Side-chain changes in a minibinder for a plant LYR protein

An arginine, charged at the tip and greasy along the stem, stands among the hydrophobic side chains of this largely helical site. It belongs to the target, a Complex 1 LYR protein domain-containing protein from land plants (Embryophyta).

Target sequence: MAGVAAPSPTRTRELFRTLLREGRKFSNYNVREYVKRRTIEGFKENKNVSDPSALAAAYDYGVKQLEIIKRQVIVYNLYAPAVKNIMDLKISKPTTS

Starting binder, 90 residues: SEEKRKMLEHLRSEEYKEALADALVKYAKGKEPLEKVMKIAYEIQRFQTFAFLGNEVSEDDPEIEEVIQEVLADVRELYIKKLEELRAQQ

The predicted pose of the binder on its target:
């Protein structure tokens, strides 16, 4: 069989580890667990894929997700201190009077 | 679901909208096109919503999308107002 040039498996594993590292930067437990779970599930779903086009698409999707996560960490750190996890706190209405 | 309803009420709250608009002003520093800033706000709302709700809802849930678009319109106006206020203080 002729060698089929696929996206590098080494690059895919490096992307996986980078996504996990970026996900650890969220201070909120629920967000950290969500990112970790989605990253693991996405990697597992692509583990048995051998089609080069499908692997390239999956890699591109992961790179786009990494870019989004990096921005979300920055913006999240700017607003999260003002807004707590809603499961830990009932939202009080402004005082009327 | 109860969690979905509470999350949507959180997104609509003035405290959330103010905090998000403030964060977007600080992030963009007046250098990003409005359309790009609103796309970032959209992505953040979806990300936080589904990180909180997990698998309880579909990512294509039309009620969630409707609320996010409603909130985006309010955040857009707050963002523009906050930029104008900063310019007036200069």
């Amino acid at each position: 069989m002729a060698g089929v040039a696929a996206p590098s498996p080494t690059r895919t594993r490096e992307l996986f580890r980078t996504l996990l590292r970026e996900g650890r930067k969220f201070s909120n437990y629920n967000v950290r667990e969500y990112v970790k779970r989605r990253t693991i599930e996405g990697f597992k779903e692509n583990k048995n894929v051998s089609d080069p086009s499908a692997l390239a698409a999956a890699y591109d999707y992961g790179v786009k997700q990494l870019e989004i996560i990096k921005r979300q960490v920055i913006v999240y750190n700017l607003y999260a201190p003002a807004v707590k996890n809603i499961m830990d706190l009932k939202i009080s209405k402004p005082t009327t009077s | 679901s109860e969690e979905k309803r509470k999350m949507l009420e959180h997104l609509r709250s003035e405290e959330y909208k103010e905090a998000l608009a403030d964060a977007l002003v600080k992030y963009a520093k007046g250098k990003e096109p409005l359309e790009k800033v609103m796309k970032i706000a959209y992505e953040i709302q979806r990300f936080q919503t589904f990180a909180f709700l997990g698998n309880e809802v579909s990512e294509d849930d039309p009620e969630i999308e409707e609320v996010i678009q409603e909130v985006l319109a309010d955040v857009r106006e707050l963002y523009i107002k906050k930029l104008e206020e900063l310019r007036a203080q200069q």

All structures and binding outcomes here are computer predictions, not measurements. Each trial alters the parent, meaning the best design so far. Changes are always in the binder, and target residues are identified as such.

1. Problem: In helix 3, E43 forms a salt bridge with target R71 and a backbone hydrogen bond with target Q72, while F47 contacts target F26, V31, Y34, V35 and Q72. Loop residue N55 grazes target R37. What does E43→W/F47→H/N55→R do? Solution: Predicted affinity holds steady. W43 meets target I68 and Q72, H47 keeps target Y34 and Q72, and R55 pairs with target E41 but nears the like-charged R37. Gains and losses may cancel.

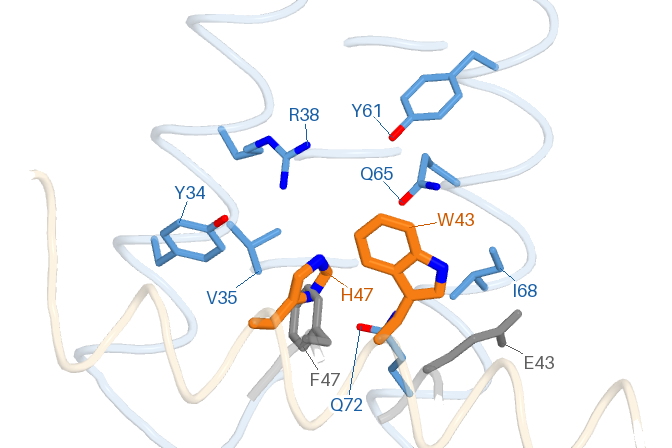
F47→H and E43→W near target Y34, I68 and Q72, with old side chains gray, new ones orange and target residues blue. These views use one predicted model apiece and draw its polar contacts as dashes; the discussion ignores those that don't recur across predictions.

2. Problem: Y27, in helix 2, lies against target R71, I74 and V75. How does Y27→W fare? Solution: The calculation has no clear preference. Tryptophan covers the same residues, so its larger ring apparently adds little.

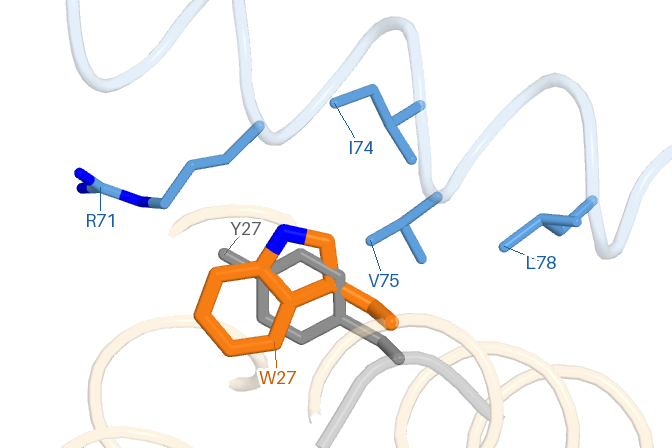
Y27→W beside target R71, I74, V75 and L78.

3. Problem: K6, in helix 1, only brushes target I86. Does K6→R matter? Solution: Expected affinity is about the same. Arginine keeps both the charge and the marginal contact.

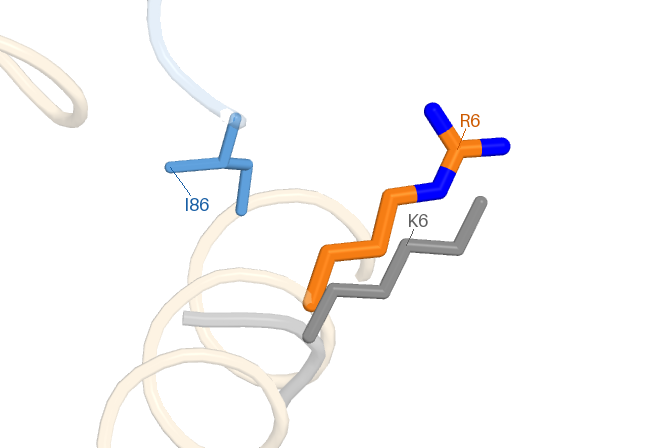
K6→R near target I86.

4. Problem: H10, in helix 1, rests on target V83 and I86. What follows from H10→D? Solution: Predicted affinity hardly moves. Aspartate retains target I86, and binder Y16 picks up target V83, perhaps compensating.

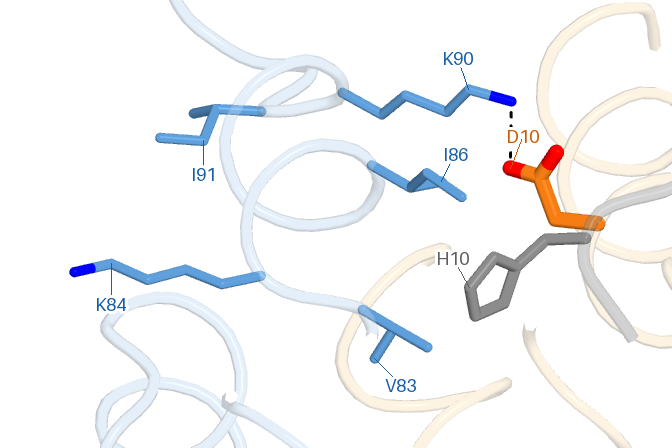
H10→D with target V83, I86 and K90.

5. Problem: Loop residue K29 has no lasting contact with the target. What does K29→A do? Solution: The calculation is indifferent, probably because alanine also stays outside the interface.

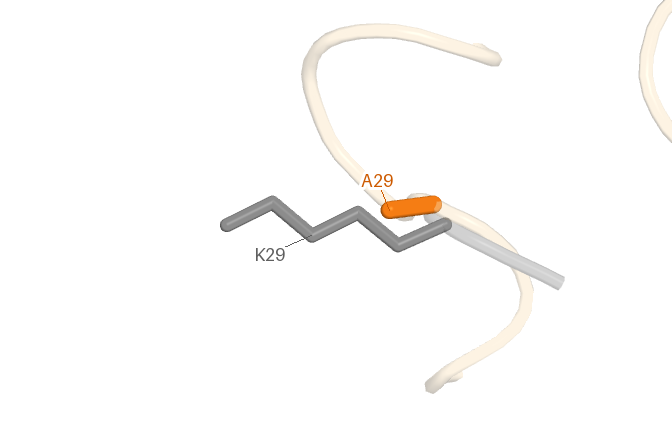
K29→A, with no target residue close enough to draw.

6. Problem: F50, in helix 3, skims target Y34. How does F50→Y compare? Solution: Modelled affinity stays level, although tyrosine now settles against target Y34.

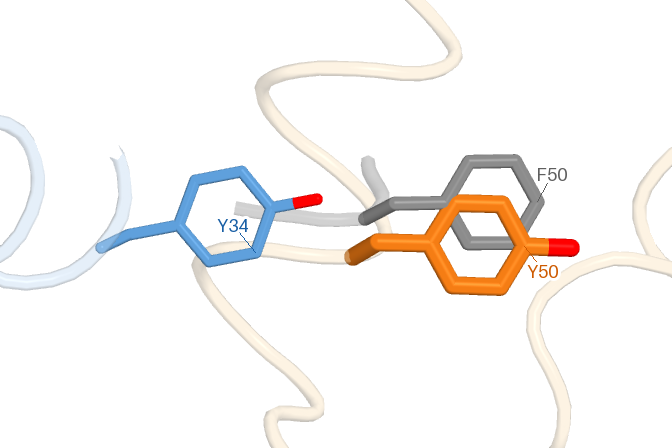
F50→Y beside target Y34.

7. Problem: I40, in helix 3, leans on target R71. What happens with I40→D? Solution: Predicted affinity decreases. No reliable pose emerges, so contacts cannot explain the result. A nearby opposite charge is evidently not enough in this parent.

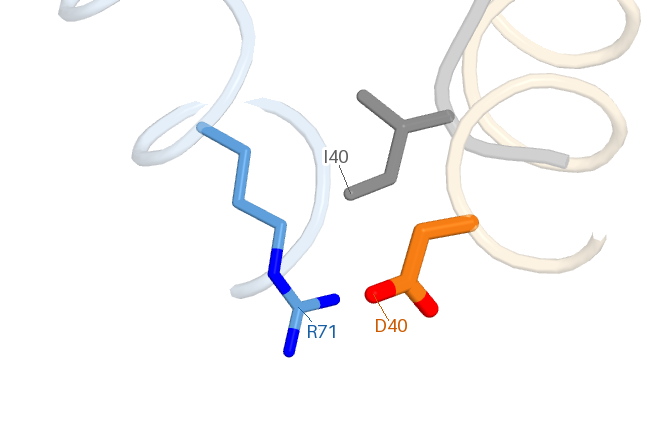
I40→D near target R71.

8. Problem: F47 sits among target F26, V31, Y34, V35 and Q72. What does F47→H do alone? Solution: Expected affinity is essentially unchanged. Histidine keeps target Y34 and hydrogen-bonds to target Q72, while binder E43 loses its polar links. New packing by binder L24 and I40 on target V75 may help offset the losses.

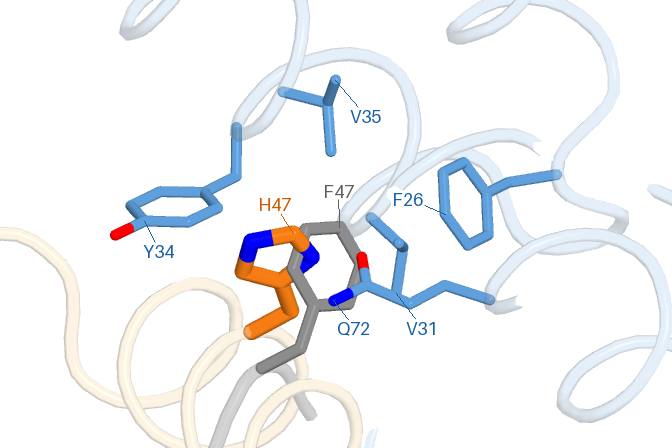
F47→H among target F26, V31, Y34, V35 and Q72.

9. Problem: The parent is still the starting design, with H10 on target V83 and I86. What about H10→L? Solution: Predicted affinity increases, and this variant becomes the parent. Leucine contacts target M87 instead, suggesting that a nonpolar side chain suits this hydrophobic stretch of loop.

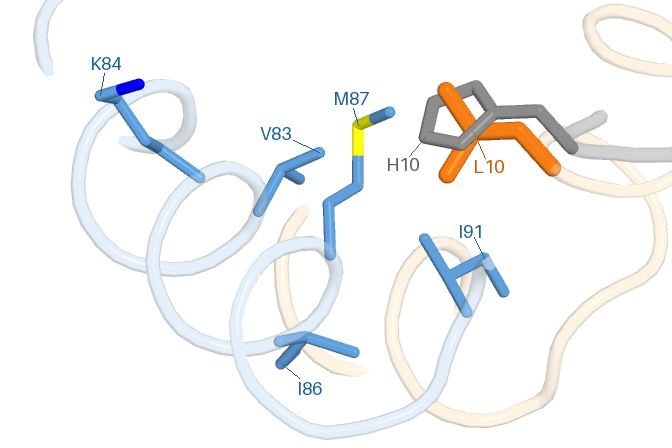
H10→L with target V83, I86 and M87.

10. Problem: L10 touches target M87. Does swapping it for an isomer, L10→I, make a difference? Solution: The change is expected to enhance affinity and is carried forward. Isoleucine reaches target I86, M87, K90 and I91, and binder K6 and M7 gain contacts on the same loop. Branching nearer the backbone may seat helix 1 more snugly.

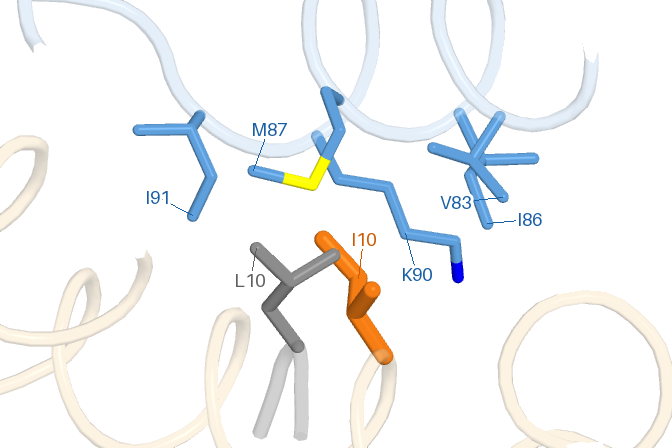
L10→I with target I86, M87, K90 and I91.

11. Problem: I44, in helix 3, contacts target Q72, Y76 and Y79. How does I44→F fare? Solution: The calculation rates it level with the parent, which stays. Phenylalanine lies against target V75, Y76 and Y79 and makes a backbone hydrogen bond with target Q72. Helix 1 loses contacts with target K90 and I91, possibly cancelling the gain.

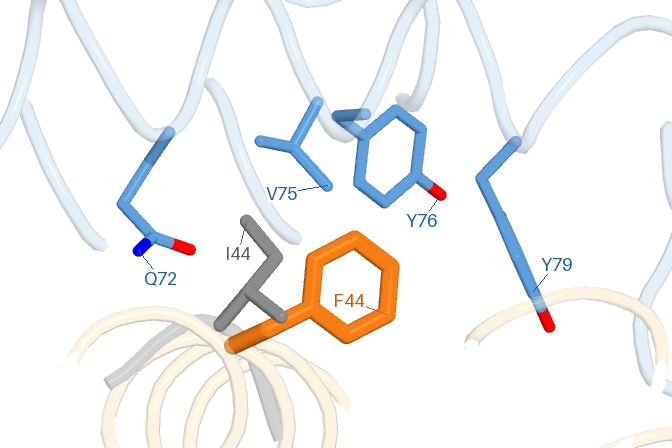
I44→F beside target Q72, V75, Y76 and Y79.

12. Problem: I10 nestles against target I86, M87, K90 and I91. What does I10→R do? Solution: It is expected to reduce affinity. Arginine holds only target I86, and its charge probably fits poorly on a greasy loop that already carries a lysine.

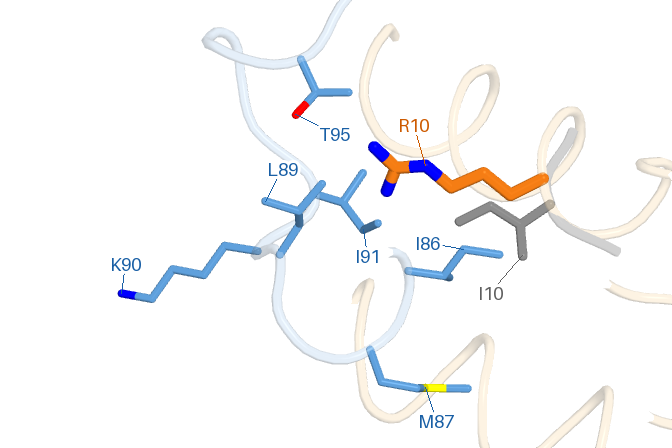
I10→R with target I86, M87, K90 and I91.

13. Problem: In the current parent, F50 rests on target Y34. What does F50→Y do here? Solution: This time it is disfavored by the calculation. The ring keeps its partner, and binder E15 gains a salt bridge to target K90, but other packing on target L78, K90 and I91 is lost. The local contacts offer no clear cause.

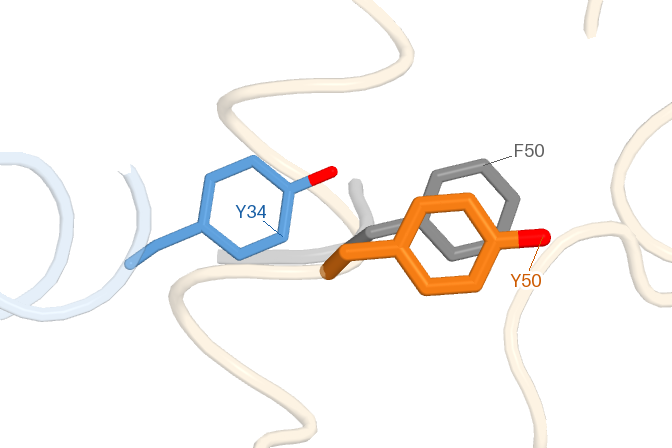
F50→Y next to target Y34.

14. Problem: I40 now only grazes target R71 and V75, E43 skims target I68 and Q72, and I44 contacts target Q72, Y76 and Y79. What comes of I40→D/E43→Y/I44→F? Solution: Predicted affinity increases, and all three changes are kept. The pose shifts, with D40 and binder E32 both forming salt bridges to target R71. Y43 covers target I68 and Q72, and F44 meets target V75, Y76 and Y79. Backbone hydrogen bonds link D40 to target Q72, and F44 to target Q72 and Y76. In single trials I40→D is disfavored (in an earlier parent) and I44→F is neutral, so the rings may together position the aspartate, though no one change can take the credit.

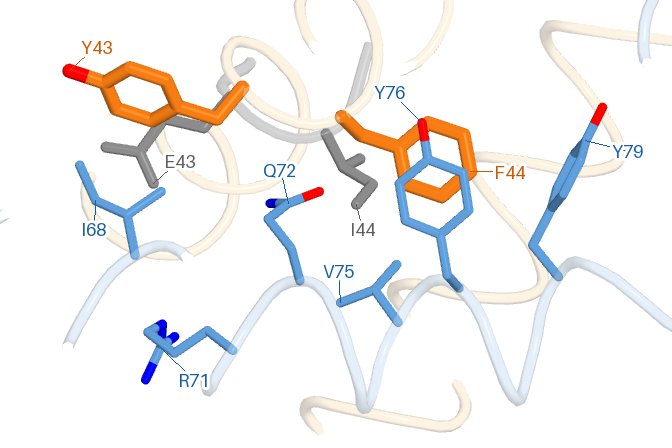
I44→F and E43→Y along target I68, Q72, V75, Y76 and Y79.

15. Problem: A19, in helix 2, touches target Y79. What is the effect of A19→F? Solution: Predicted affinity decreases. The ring reaches target Y79, A82, V83 and I86, but binder Y16, A23 and L24 lose target Y79, L78 and V75, respectively. Its bulk may prop the helix away.

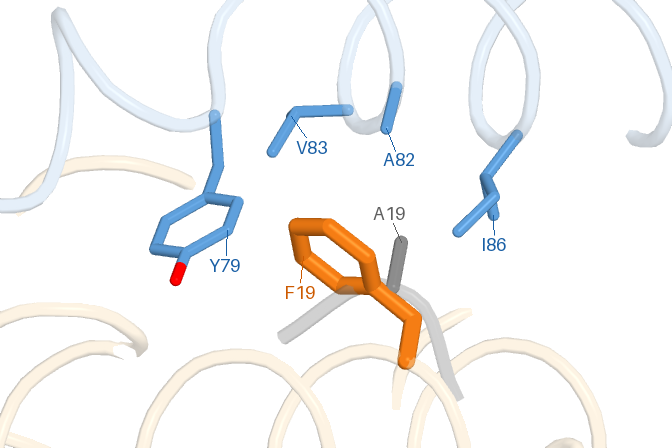
A19→F with target Y79, A82, V83 and I86.

16. Problem: Y27 lies on target R71, I74 and V75, and now hydrogen-bonds to that arginine. How does Y27→F fare? Solution: It is favored by the calculation and joins the parent. The packing survives without the hydrogen bond, while binder A19 gains target P81 and binder Q48 gains target M87. With acidic partners already serving the arginine, the hydroxyl may cost more to bury than it returns.

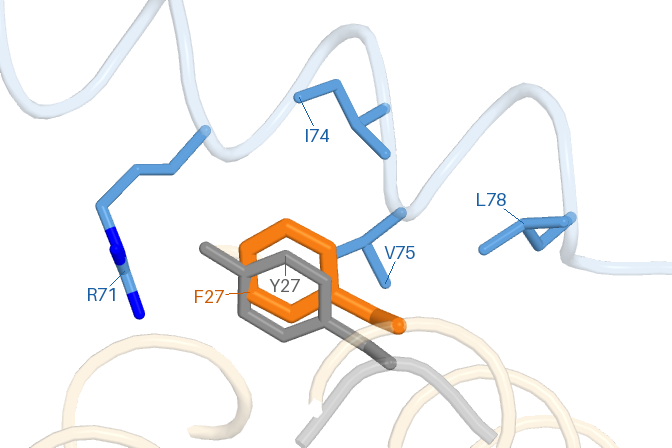
Y27→F beside target R71, I74, V75 and L78.

17. Problem: F52, in helix 3, contacts target I86, M87 and I91. What does F52→W do? Solution: The change is expected to reduce affinity. Tryptophan keeps only target M87, the pose shifts, and binder Y16 and A19 leave target Y79. The larger ring seems to fit this loop poorly.

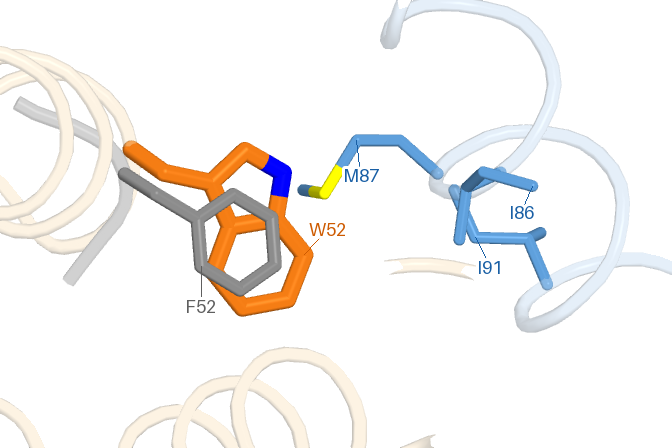
F52→W against target I86, M87 and I91.

18. Problem: F47 is surrounded by target F26, V31, Y34, V35, I68, I69, Q72 and Y76. F50 touches target Y34, and F52 target I86, M87 and I91. What follows from F47→W/F50→H/F52→N? Solution: Predicted affinity decreases sharply. W47 loses target V31 and Y76, H50 stays on target Y34, and N52 trades the loop for a hydrogen bond to target N30. Lost hydrophobic packing is a likely cause, but the three effects cannot be separated.

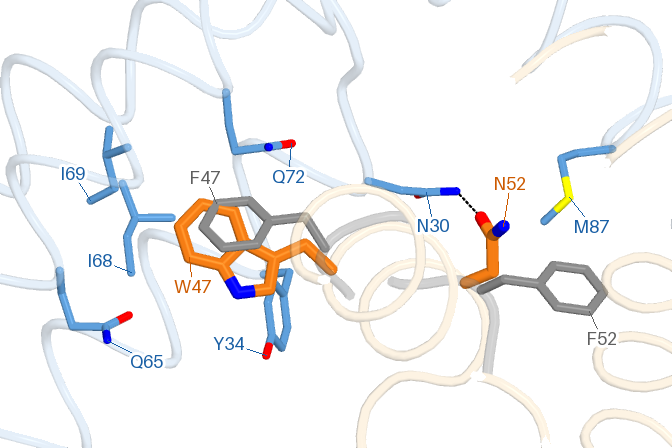
F47→W and F52→N with target N30, Y34, I68, Q72 and M87.

19. Problem: Y43 lies across target I68 and Q72. What happens with Y43→A? Solution: The calculation disfavors it. Alanine keeps target Q72 but loses target I68, suggesting that the ring's reach contributes in this parent.

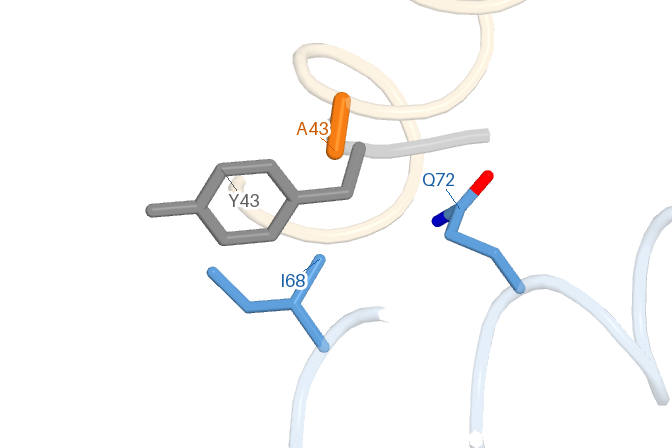
Y43→A beside target I68 and Q72.

The best design comes from trial 16. It carries H10→I/Y27→F/I40→D/E43→Y/I44→F, has a confidently modelled interface, and is strongly favored over the start by the calculation.

Final sequence: SEEKRKMLEILRSEEYKEALADALVKFAKGKEPLEKVMKDAYYFQRFQTFAFLGNEVSEDDPEIEEVIQEVLADVRELYIKKLEELRAQQ

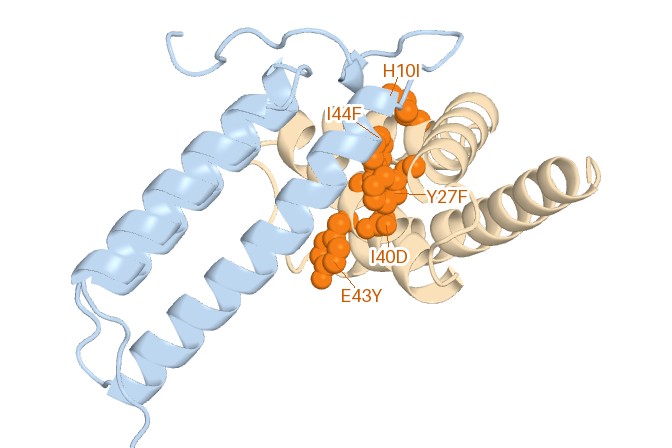
The whole final complex, with the target pale blue, the binder pale orange and side chains that differ from the start as orange spheres.

The predictions favor a broad hydrophobic face with acidic partners for target R71. On binder helix 3, F47 fills the pocket between the target's helices, Y43 reaches target I68, and F44 lies on target V75, Y76 and Y79. Histidine is tolerated at position 47 in the starting design, and D40 is favored only in the company of Y43 and F44. The target loop around I86 and M87 prefers nonpolar partners of a particular shape: among those tried, isoleucine at binder position 10 and phenylalanine at 52. Helix 2 does best with a small residue at 19 and phenylalanine at 27.

The predictions argue against arginine at 10, extra bulk at 19 or 52, trimming Y43 to alanine, tyrosine at 50 once that ring is engaged, and the joint change F47→W/F50→H/F52→N. Changes at the fringe, as tried at 6 and 29, make little computed difference.